Student: The target is receptor-like protein 32 from Cardamine amara subsp. amara, possibly just one domain of it, and the binder is an antibody Fv.

Target sequence: MSSLSKLEFFYAQDNSFTGTFPSSLLTIPSLTYINLAGNQLNGTLEFGNISSSSKLESLALGNNNFIGPIPKSISKLVNLETLDLSHCNTQGSVDFSIFSHLKLLKYLQLSHLSTTTTFELNGILSCFKSLYKLDLSGNHV

Starting design: VH: QVQLQESGPGLVAPSQSLSITCTVSGFSLTGYAINWVRQPPGKGLEWLGMILPDGNTNYNSALKSRLSISKDNSKSQVFLKMNSLHTDDTARYYCARRYLRGYEYWGQGTTLTVSS VL: DIVLTQSPASLSASVGETVTITCRASGNIVNVLAWYQQKQGKSPQLLVYYASTLADGVPSRFSGSGSGTQYSLKINSLQPDDFGSYYCQHISLHSHTFGGGTKLEIK

Modelled complex:
Amino acid sequence: MSSLSKLEFFYAQDNSFTGTFPSSLLTIPSLTYINLAGNQLNGTLEFGNISSSSKLESLALGNNNFIGPIPKSISKLVNLETLDLSHCNTQGSVDFSIFSHLKLLKYLQLSHLSTTTTFELNGILSCFKSLYKLDLSGNHV
Amino acid sequence: QVQLQESGPGLVAPSQSLSITCTVSGFSLTGYAINWVRQPPGKGLEWLGMILPDGNTNYNSALKSRLSISKDNSKSQVFLKMNSLHTDDTARYYCARRYLRGYEYWGQGTTLTVSS
Amino acid sequence: DIVLTQSPASLSASVGETVTITCRASGNIVNVLAWYQQKQGKSPQLLVYYASTLADGVPSRFSGSGSGTQYSLKINSLQPDDFGSYYCQHISLHSHTFGGGTKLEIK
């Protein structure tokens, strides 16, 4: 990974990749954009060891087959501005408090999650004062 | 060695369109975002827009309706186009390579004068 | 969108002095702030990013600091080559905002 210390952009969207989320990407401190949307990634979404100096701004993981909850460790991505987990198989209630430390977050795309995914709308609005866009369409609210 | 160089028409009449080319060397446009910035005479810097390695663009919202940024990766060129020029568009125009949340390399800039 | 207010707008100082330039953001920018030097007739050059990280080749007499909405660039032991304009910048995915600039002149 030391040879990737300058890598800023990882674009691999709209392929047929399988397996779990490659959490080793989050150990690269210079990485600012990850787009793995439109693949067949599966399993529980796990971020592993996130670099303490992570610069990640955009994480696009939509249209994949992830299951389970959104990991609490997302709160470590303090520079994150855009998160897309739309059209995935995420299950259970989404705990929006995991986003409360993400002061730069502007765009949160959580549309068309699993039919078992639920949201409590009243709690959502109290967590976000700086979002530009919150998309929960196609869910059970 | 990383280099960026802008080239443009120099002088244009009002209501016409601008086309400026940023030619890069020492790196691939598939790995870096390129930003456009202008500076009117005696004034500060104003961001115009950017093009990401995948070709997606973002623009200054105040100018969005008049701007278009595109690139040709194989020719190592980025293009800025601006329509409906007026005298307030007179400025030095720069392209810059972004690294993280800073612009680490800048072109020398090219001056555009909008005058009848 | 974030608005950056630089102060002072202009400043006179002698070689060897220490100066501080400030940049105030309209909202918390979480240390996402860069500083640039622009000499007369030249392109801007990156000095600092992420509030306090010096860019490659920048002398250690330059230092950035701050958090939240308040940021500063300090220049110790001014050299003749340090005179010019200084700009702060905040970069977000949809908006890149520069401060109004600070002109540093020889006294």
């Amino acid at each position: 990974m030391s040879s990737l210390s300058k890598l800023e952009f990882f674009y691999a969207q709209d392929n047929s990749f399988t397996g779990t989320f490659p959490s080793s990407l989050l150990t690269i401190p210079s990485l600012t954009y990850i787009n793995l949307a439109g693949n067949q990634l599966n399993g529980t979404l796990e971020f592993g060891n996130i670099s303490s100096s992570s610069k990640l701004e955009s994480l696009a993981l939509g249209n994949n087959n992830f299951i389970g909850p959104i990991p609490k460790s997302i709160s470590k991505l303090v520079n994150l501005e855009t998160l897309d987990l739309s059209h995935c198989n995420t299950q259970g209630s989404v705990d929006f408090s995991i986003f409360s430390h993400l002061k730069l977050l502007k765009y949160l795309q959580l549309s068309h999650l699993s039919t078992t995914t639920t949201f409590e709308l009243n709690g959502i609005l109290s967590c976000f004062k700086s979002l530009y866009k919150l998309d929960l369409s196609g869910n059970h609210v | 060695q990383v280099q960026l160089q802008e080239s443009g028409p120099g002088l244009v009449a009002p209501s016409q369109s601008l086309s400026i080319t940023c030619t890069v060397s020492g790196f691939s446009l598939t790995g870096y975002a390129i930003n456009w910035v202008r500076q009117p005479p005696g004034k500060g810097l104003e961001w115009l827009g950017m093009i990401l390695p995948d070709g997606n663009t973002n623009y200054n919202s105040a100018l969005k309706s008049r701007l278009s940024i595109s690139k040709d990766n194989s020719k190592s060129q980025v293009f800025l186009k601006m329509n409906s020029l007026h005298t307030d568009d007179t400025a030095r125009y720069y392209c810059a390579r972004r690294y993280l949340r800073g612009y680490e390399y800048w072109g020398q800039g090219t001056t555009l004068t909008v005058s009848s | 969108d974030i608005v950056l207010t630089q102060s002072p707008a202009s400043l006179s100082a002698s070689v060897g002095e220490t100066v501080t330039i400030t940049c105030r953001a309209s909202g918390n920018i979480v240390n996402v702030l860069a500083w640039y030097q622009q000499k007369q007739g030249k392109s801007p050059q990156l000095l600092v990013y992420y509030a306090s990280t010096l860019a490659d080749g920048v002398p250690s007499r330059f230092s950035g600091s701050g958090s939240g909405t308040q940021y500063s660039l300090k220049i110790n032991s001014l050299q003749p080559d340090d005179f010019g304009s200084y700009y702060c910048q905040h970069i977000s995915l949809h908006s890149h905002t520069f401060g109004g600039g600070t002109k540093l002149e020889i006294k």

What is the site like?

Tutor: It spans strands and loops, with the target's aromatic Phe9, Tyr11 and Tyr33, acidic Glu8, Glu57 and Glu81, and basic Lys55. Numbering runs sequentially along each chain. Every structure and binding outcome here is computed, not measured. Each variant is compared with the reference, the best design so far.

Student: Heavy-chain Arg98 in CDR-H3 forms a salt bridge with target Glu57, and light-chain Ser92 in CDR-L3 grazes Glu81. Is R98H with S92D a predicted upgrade?

Tutor: No, a large downgrade, with no reliable pose. Histidine is shorter and mostly uncharged, while aspartate brings negative charge near a glutamate. Either could be responsible.

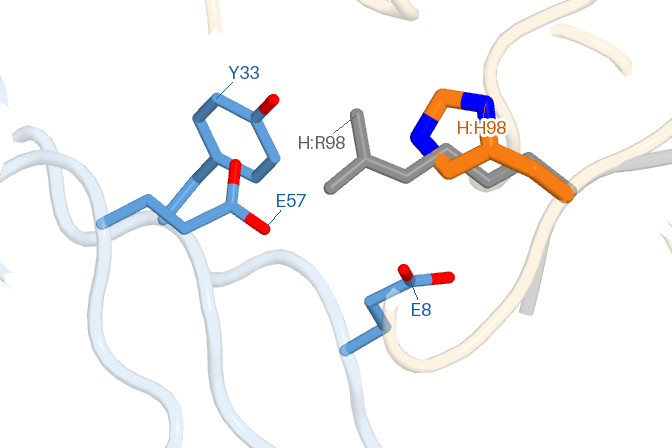
Heavy-chain R98H near target Glu8, Tyr33 and Glu57, with the old side chain gray, the new one orange and target residues blue. Only one of the repeated predictions is pictured each time, with dashes for its possible hydrogen bonds; a bond that most other predictions lack is treated as absent in the text.

Student: On the heavy chain, Gly31 in CDR-H1 brushes target Phe9, Arg98 pairs with Glu57, and Tyr99 rests on Glu8. Is G31N with R98K and Y99F predicted to be beneficial, detrimental or neutral?

Tutor: Strongly detrimental, and the placement becomes uncertain. Lysine keeps the charge but may not reproduce arginine's geometry, though no mutation is isolated here.

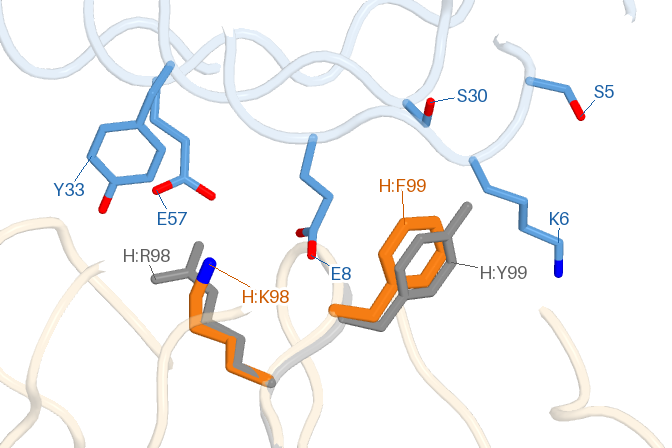
Heavy-chain Y99F and R98K overlaid on the earlier pose, near target Glu8, Ser30 and Glu57.

Student: Light-chain Leu93 sits against target Tyr33, Glu57 and Glu81, its backbone hydrogen-bonding to Glu81, which Ser92 skims. Does S92R with L93W help or harm predicted binding?

Tutor: It harms it greatly, leaving no dependable pose. Both replacements are bulkier, so crowding is plausible.

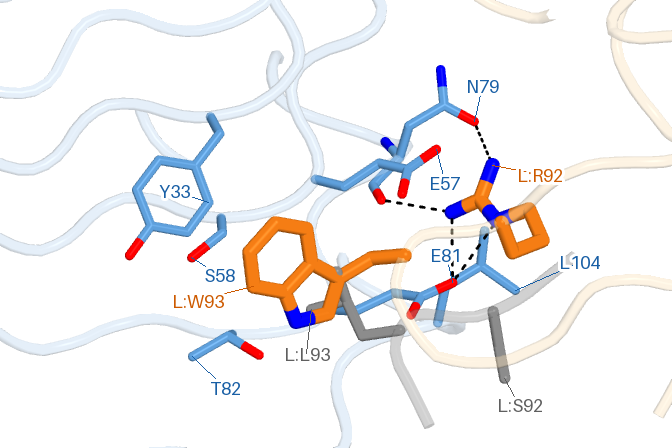
Light-chain L93W and S92R near target Tyr33, Glu57 and Glu81.

Student: Light-chain Tyr50 in CDR-L2 lies against target Lys55. What is the predicted net effect of Y50E?

Tutor: A net loss. Glu50 keeps that contact and adds a salt bridge to Lys55. An exposed charge pair may be worth less than a broad ring against lysine's hydrocarbon stem.

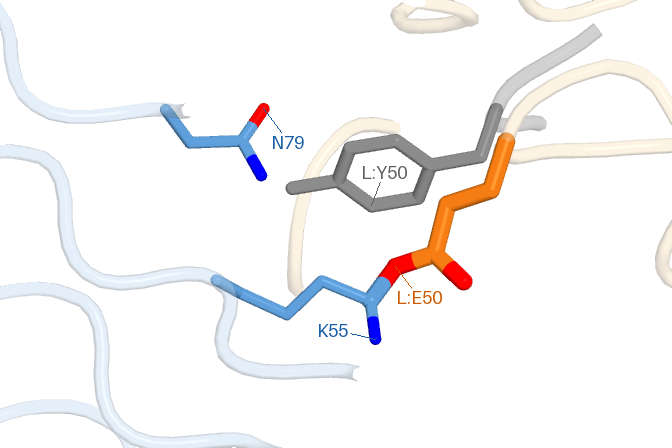
Light-chain Y50E near target Lys55 and Asn79.

Student: Heavy-chain Tyr99 meets target Glu8, and light-chain Leu93 meets Tyr33, Glu57 and Glu81. Is heavy-chain Y99P with light-chain L93F predicted to bind worse?

Tutor: Yes, far worse, with no settled placement. Proline could distort CDR-H3, or phenylalanine could fit poorly in leucine's space.

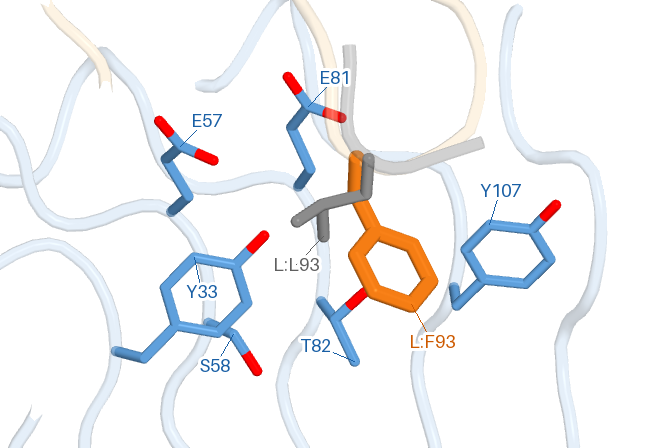
Light-chain L93F overlaid on the earlier pose, near target Tyr33, Glu57 and Glu81.

Student: Take that same light-chain leucine, nestled against target Tyr33 and the glutamates. Does L93H alone impair predicted binding?

Tutor: Yes, severely, and no trustworthy pose emerges. This isolates the position: a flat, polar ring probably cannot substitute for leucine's branched, nonpolar shape.

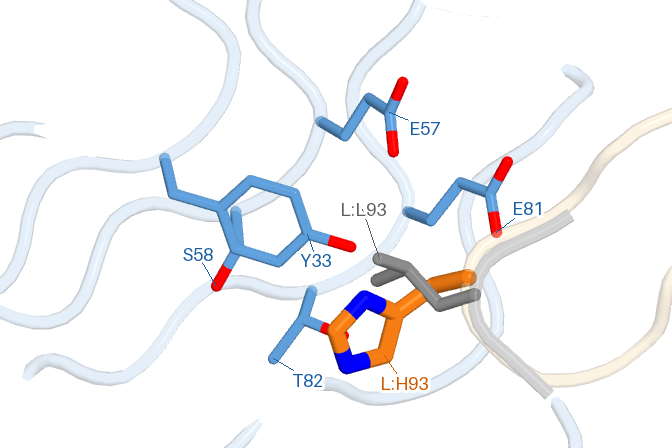
Light-chain L93H overlaid on the earlier pose, near target Tyr33, Glu57 and Glu81.

Student: Heavy-chain Arg101 in CDR-H3 lies against target Glu57, forms salt bridges with it and Glu81, and hydrogen-bonds to the Asn79 backbone. Is R101A a predicted upgrade?

Tutor: No, a steep downgrade, without a credible pose. Alanine has no charge, reach or side-chain hydrogen-bond donors, which suggests the arginine anchors the binder on this acidic patch.

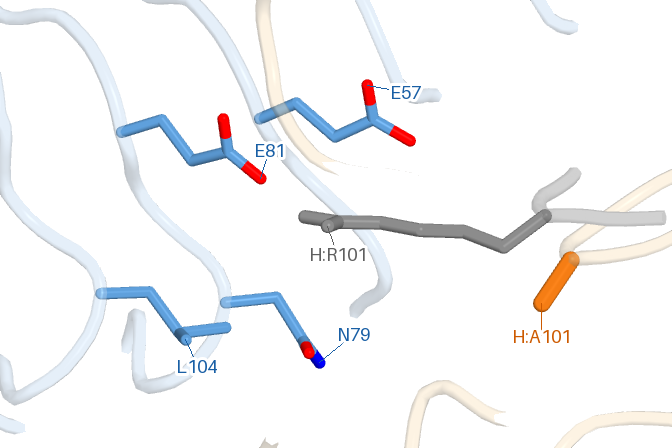
Heavy-chain R101A overlaid on the earlier pose, near target Glu57, Asn79 and Glu81.

Student: Heavy-chain Tyr99 leans on target Glu8. Which label does the prediction give Y99N: beneficial, detrimental or neutral?

Tutor: Heavily detrimental, and the binder cannot be placed reliably. Small, polar asparagine probably loses the ring's packing surface, and perhaps its support for the loop.

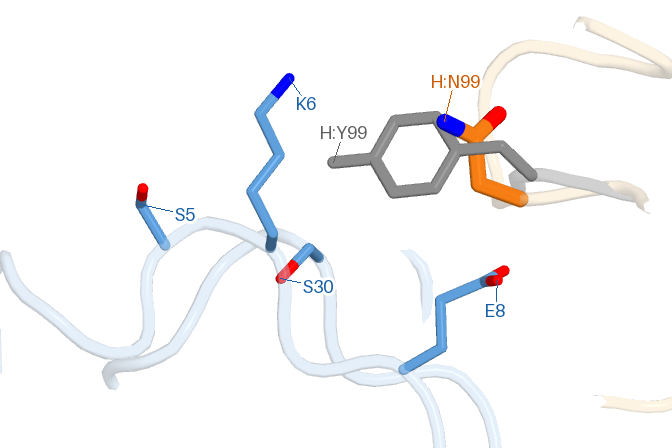
Heavy-chain Y99N overlaid on the earlier pose, near target Lys6, Glu8 and Ser30.

Student: Heavy-chain Pro53 in CDR-H2 rests on target Phe9 and Tyr11, while light-chain Leu93 contacts Tyr33, Glu57 and Glu81. Does heavy-chain P53Y with light-chain L93R help or harm predicted binding?

Tutor: It harms it badly, and the pose is unresolved. Arginine might seem suited to the glutamates, but it gives up compact packing, while tyrosine replaces a small, rigid residue against the aromatics. Their effects cannot be separated.

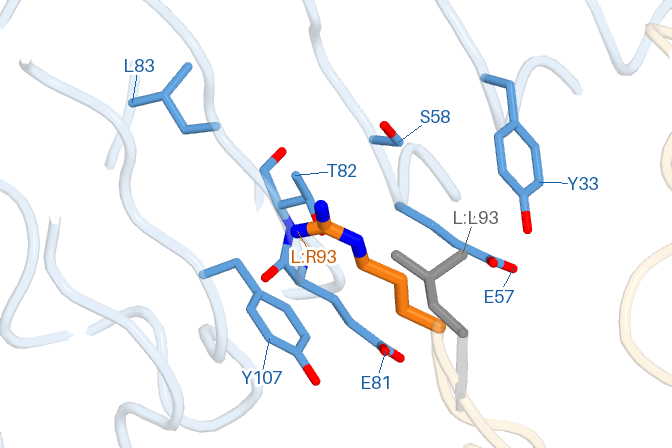
Light-chain L93R overlaid on the earlier pose, near target Tyr33, Glu57 and Glu81.

Student: Heavy-chain Tyr99 touches target Glu8, and light-chain His94 in CDR-L3 touches Tyr107. What is the predicted net effect of heavy-chain Y99F with light-chain H94F?

Tutor: A net gain, so both carry forward into the new reference. Phe99 contacts target Lys6, Glu8 and Ser30, and Phe94 lies against Thr82, Lys106 and Tyr132. Broader nonpolar packing is a likely reason, though neither earns the credit alone. Y99F also appeared with G31N and R98K, so suspicion for that loss shifts toward those mutations.

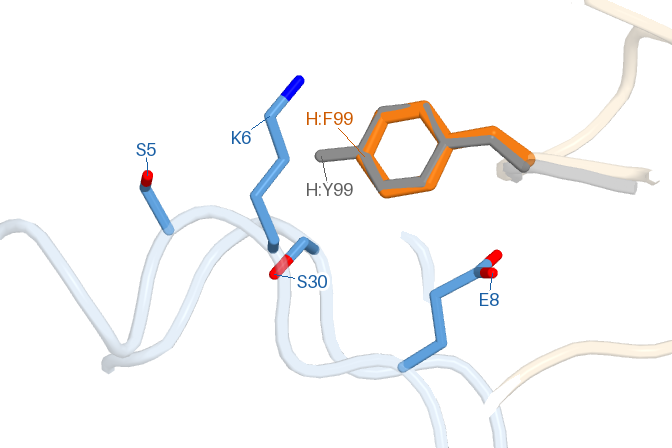
Heavy-chain Y99F near target Lys6, Glu8 and Ser30.

Student: Heavy-chain Tyr32 in CDR-H1 grazes target Glu8 and Phe9, and Leu52 in CDR-H2 presses on Phe9 and Tyr33. Light-chain Phe94 meets Thr82, Lys106 and Tyr132. Is heavy-chain Y32R and L52Q with light-chain F94D predicted to bind worse?

Tutor: Yes, much worse, and in a different pose. Arg32 forms a salt bridge with target Glu81, Gln52 has no lasting contact, and Asp94 sits near the like-charged Glu8. Losing nonpolar packing may have let the binder shift.

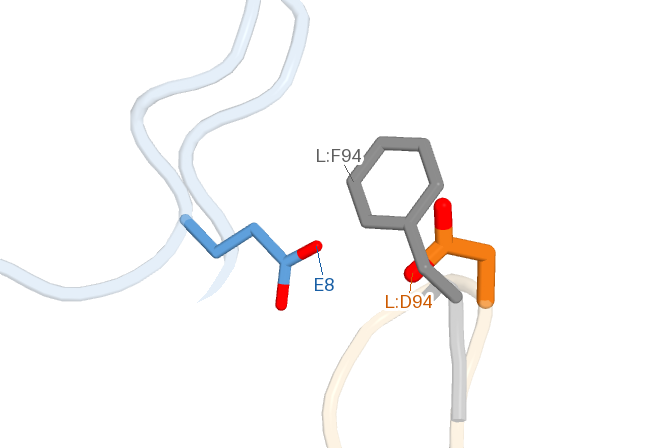
Light-chain F94D near target Glu8, with the old binder overlaid on the new pose.

Student: Heavy-chain Tyr32 only brushes target Glu8 and Phe9, while Ile34 in CDR-H1 and Gly102 in CDR-H3 make no persistent target contact. Does Y32G with I34L and G102A impair predicted binding?

Tutor: No, it improves it, and all three join the reference. Gly32 skims Phe9, while Leu34 and Ala102 stay off the target. Elsewhere, heavy-chain Arg97 gains a salt bridge with target Glu8, Phe99 loses Lys6, and Leu100 loses its backbone hydrogen bond to Glu8. The mutations may reshape the loops or make room for Arg97, but their shares are unknown.

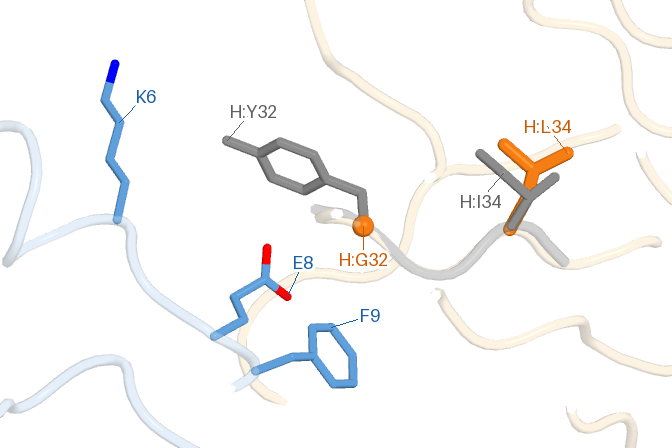
Heavy-chain Y32G and I34L near target Lys6, Glu8 and Phe9.

Student: Heavy-chain Arg101 still engages target Glu57, Glu81 and the Asn79 backbone. Is R101Q a predicted upgrade?

Tutor: No, a major downgrade, with no convincing pose. Glutamine can donate hydrogen bonds but is shorter and neutral. Together with the alanine result, this points to a need for charge and reach.

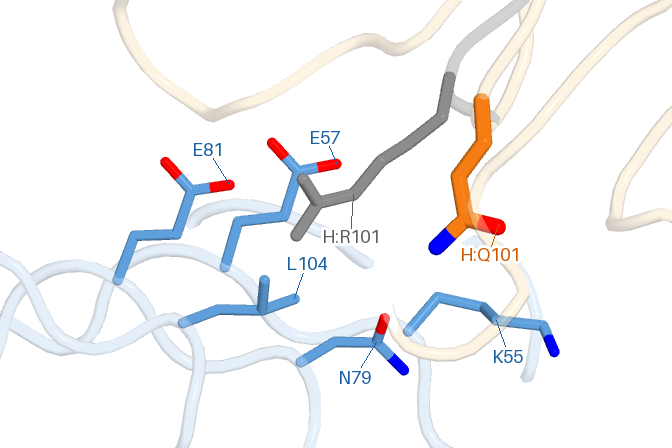
Heavy-chain R101Q overlaid on the earlier pose, near target Glu57, Asn79 and Glu81.

Student: Light-chain Leu93 contacts target Tyr33, Glu57 and Glu81, and Phe94 now contacts Thr82, Lys106, Tyr107 and Tyr132. Is L93N with F94K predicted to be beneficial, detrimental or neutral?

Tutor: Very detrimental, and the placement is doubtful. Both swap nonpolar side chains for polar ones, and lysine could also repel target Lys106.

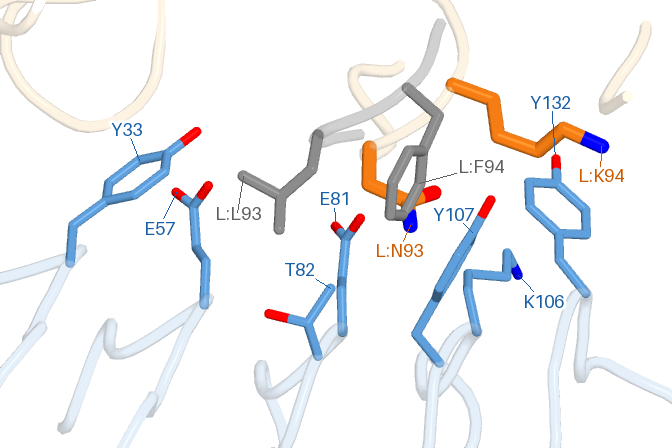
Light-chain L93N and F94K overlaid on the earlier pose, near target Tyr33, Glu81, Lys106 and Tyr132.

Student: Light-chain Tyr50 still rests on target Lys55. Does Y50R help or harm predicted binding?

Tutor: It harms it sharply, leaving no reliable pose. Arginine, like glutamate, removes the aromatic ring, and likely repulsion from Lys55 may explain why it fares worse still.

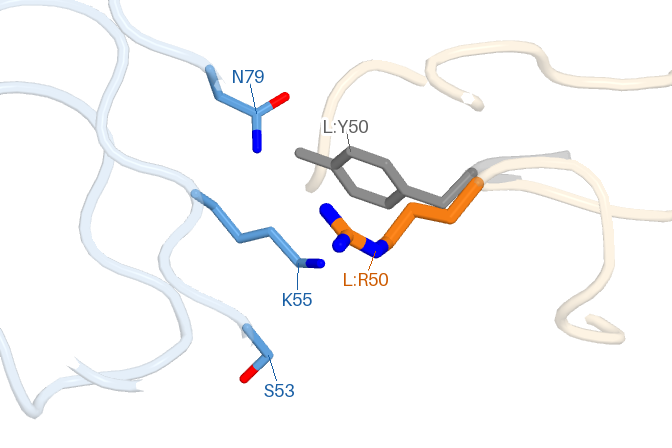
Light-chain Y50R overlaid on the earlier pose, near target Ser53, Lys55 and Asn79.

Student: Heavy-chain Gly32 grazes target Phe9, and Arg101 engages Glu57, Glu81 and Asn79. Light-chain Ser92 brushes Glu81. What is the predicted net effect of heavy-chain G32W and R101T with light-chain S92Y?

Tutor: A large net loss, without a clear pose. Judging by the other replacements of Arg101, losing it could suffice, so this says little about the new rings.

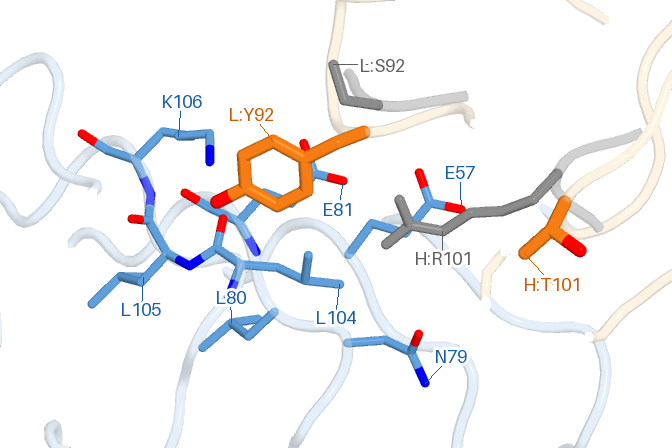
Heavy-chain R101T and light-chain S92Y overlaid on the earlier pose, near target Glu57, Asn79 and Glu81.

Student: Light-chain Ile91 in CDR-L3 makes only glancing contact with target Glu81. Is I91S predicted to bind worse?

Tutor: No, better, and it becomes the reference. Ser91 also just grazes Glu81, so the contacts do not explain the gain.

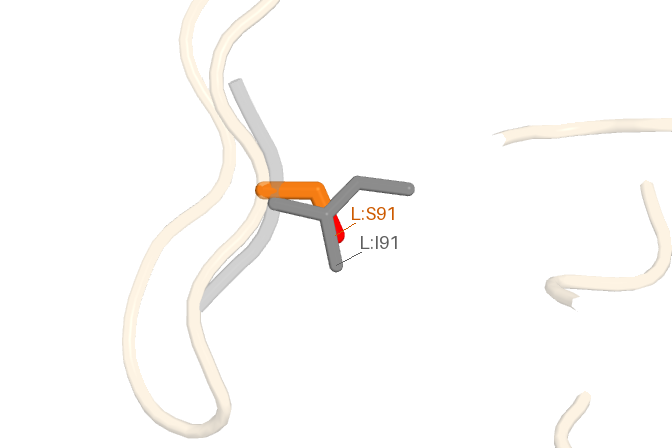
Light-chain I91S, with no target residue close enough to be drawn.

Student: Which design is best overall?

Tutor: That one, carrying heavy-chain Y32G, I34L, Y99F and G102A with light-chain I91S and H94F. It has a confidently modelled interface and far better predicted binding than the start.

Final design: VH: QVQLQESGPGLVAPSQSLSITCTVSGFSLTGGALNWVRQPPGKGLEWLGMILPDGNTNYNSALKSRLSISKDNSKSQVFLKMNSLHTDDTARYYCARRFLRAYEYWGQGTTLTVSS VL: DIVLTQSPASLSASVGETVTITCRASGNIVNVLAWYQQKQGKSPQLLVYYASTLADGVPSRFSGSGSGTQYSLKINSLQPDDFGSYYCQHSSLFSHTFGGGTKLEIK

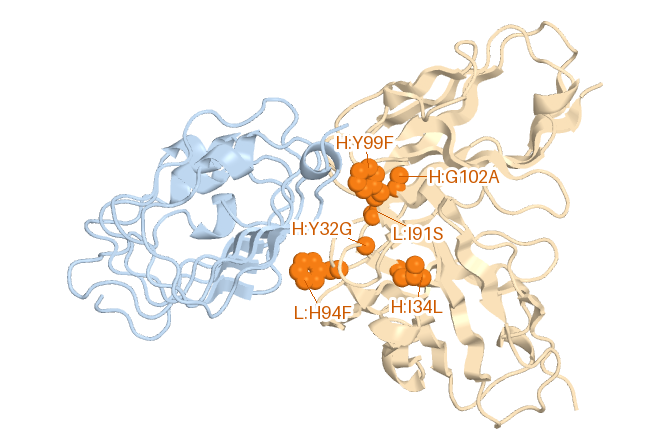
The final complex, with the target pale blue, the binder pale orange and side chains that differ from the start as orange spheres.

Student: So what does this target want from a binder?

Tutor: The predictions favor arginines facing its glutamates: heavy-chain Arg101 at Glu57 and Glu81, Arg98 at Glu57, and Arg97 at Glu8. Only Arg101 is tested by single mutations.

Around those charges, they favor well-fitted packing: light-chain Leu93 against target Tyr33 and the glutamates, light-chain Tyr50 against Lys55, heavy-chain Phe99 against Glu8 and Ser30, and light-chain Phe94 against Thr82, Lys106 and Tyr132. Heavy-chain Leu52 and Pro53 cover the target's aromatic patch, though neither is changed alone. Small residues suit the fringe, at light-chain 91 and possibly heavy-chain 32.

They disfavor neutralizing heavy-chain Arg101, replacing light-chain Leu93, or trading the rings at heavy-chain 99 and light-chain 50 for polar or charged side chains, even when that adds a salt bridge.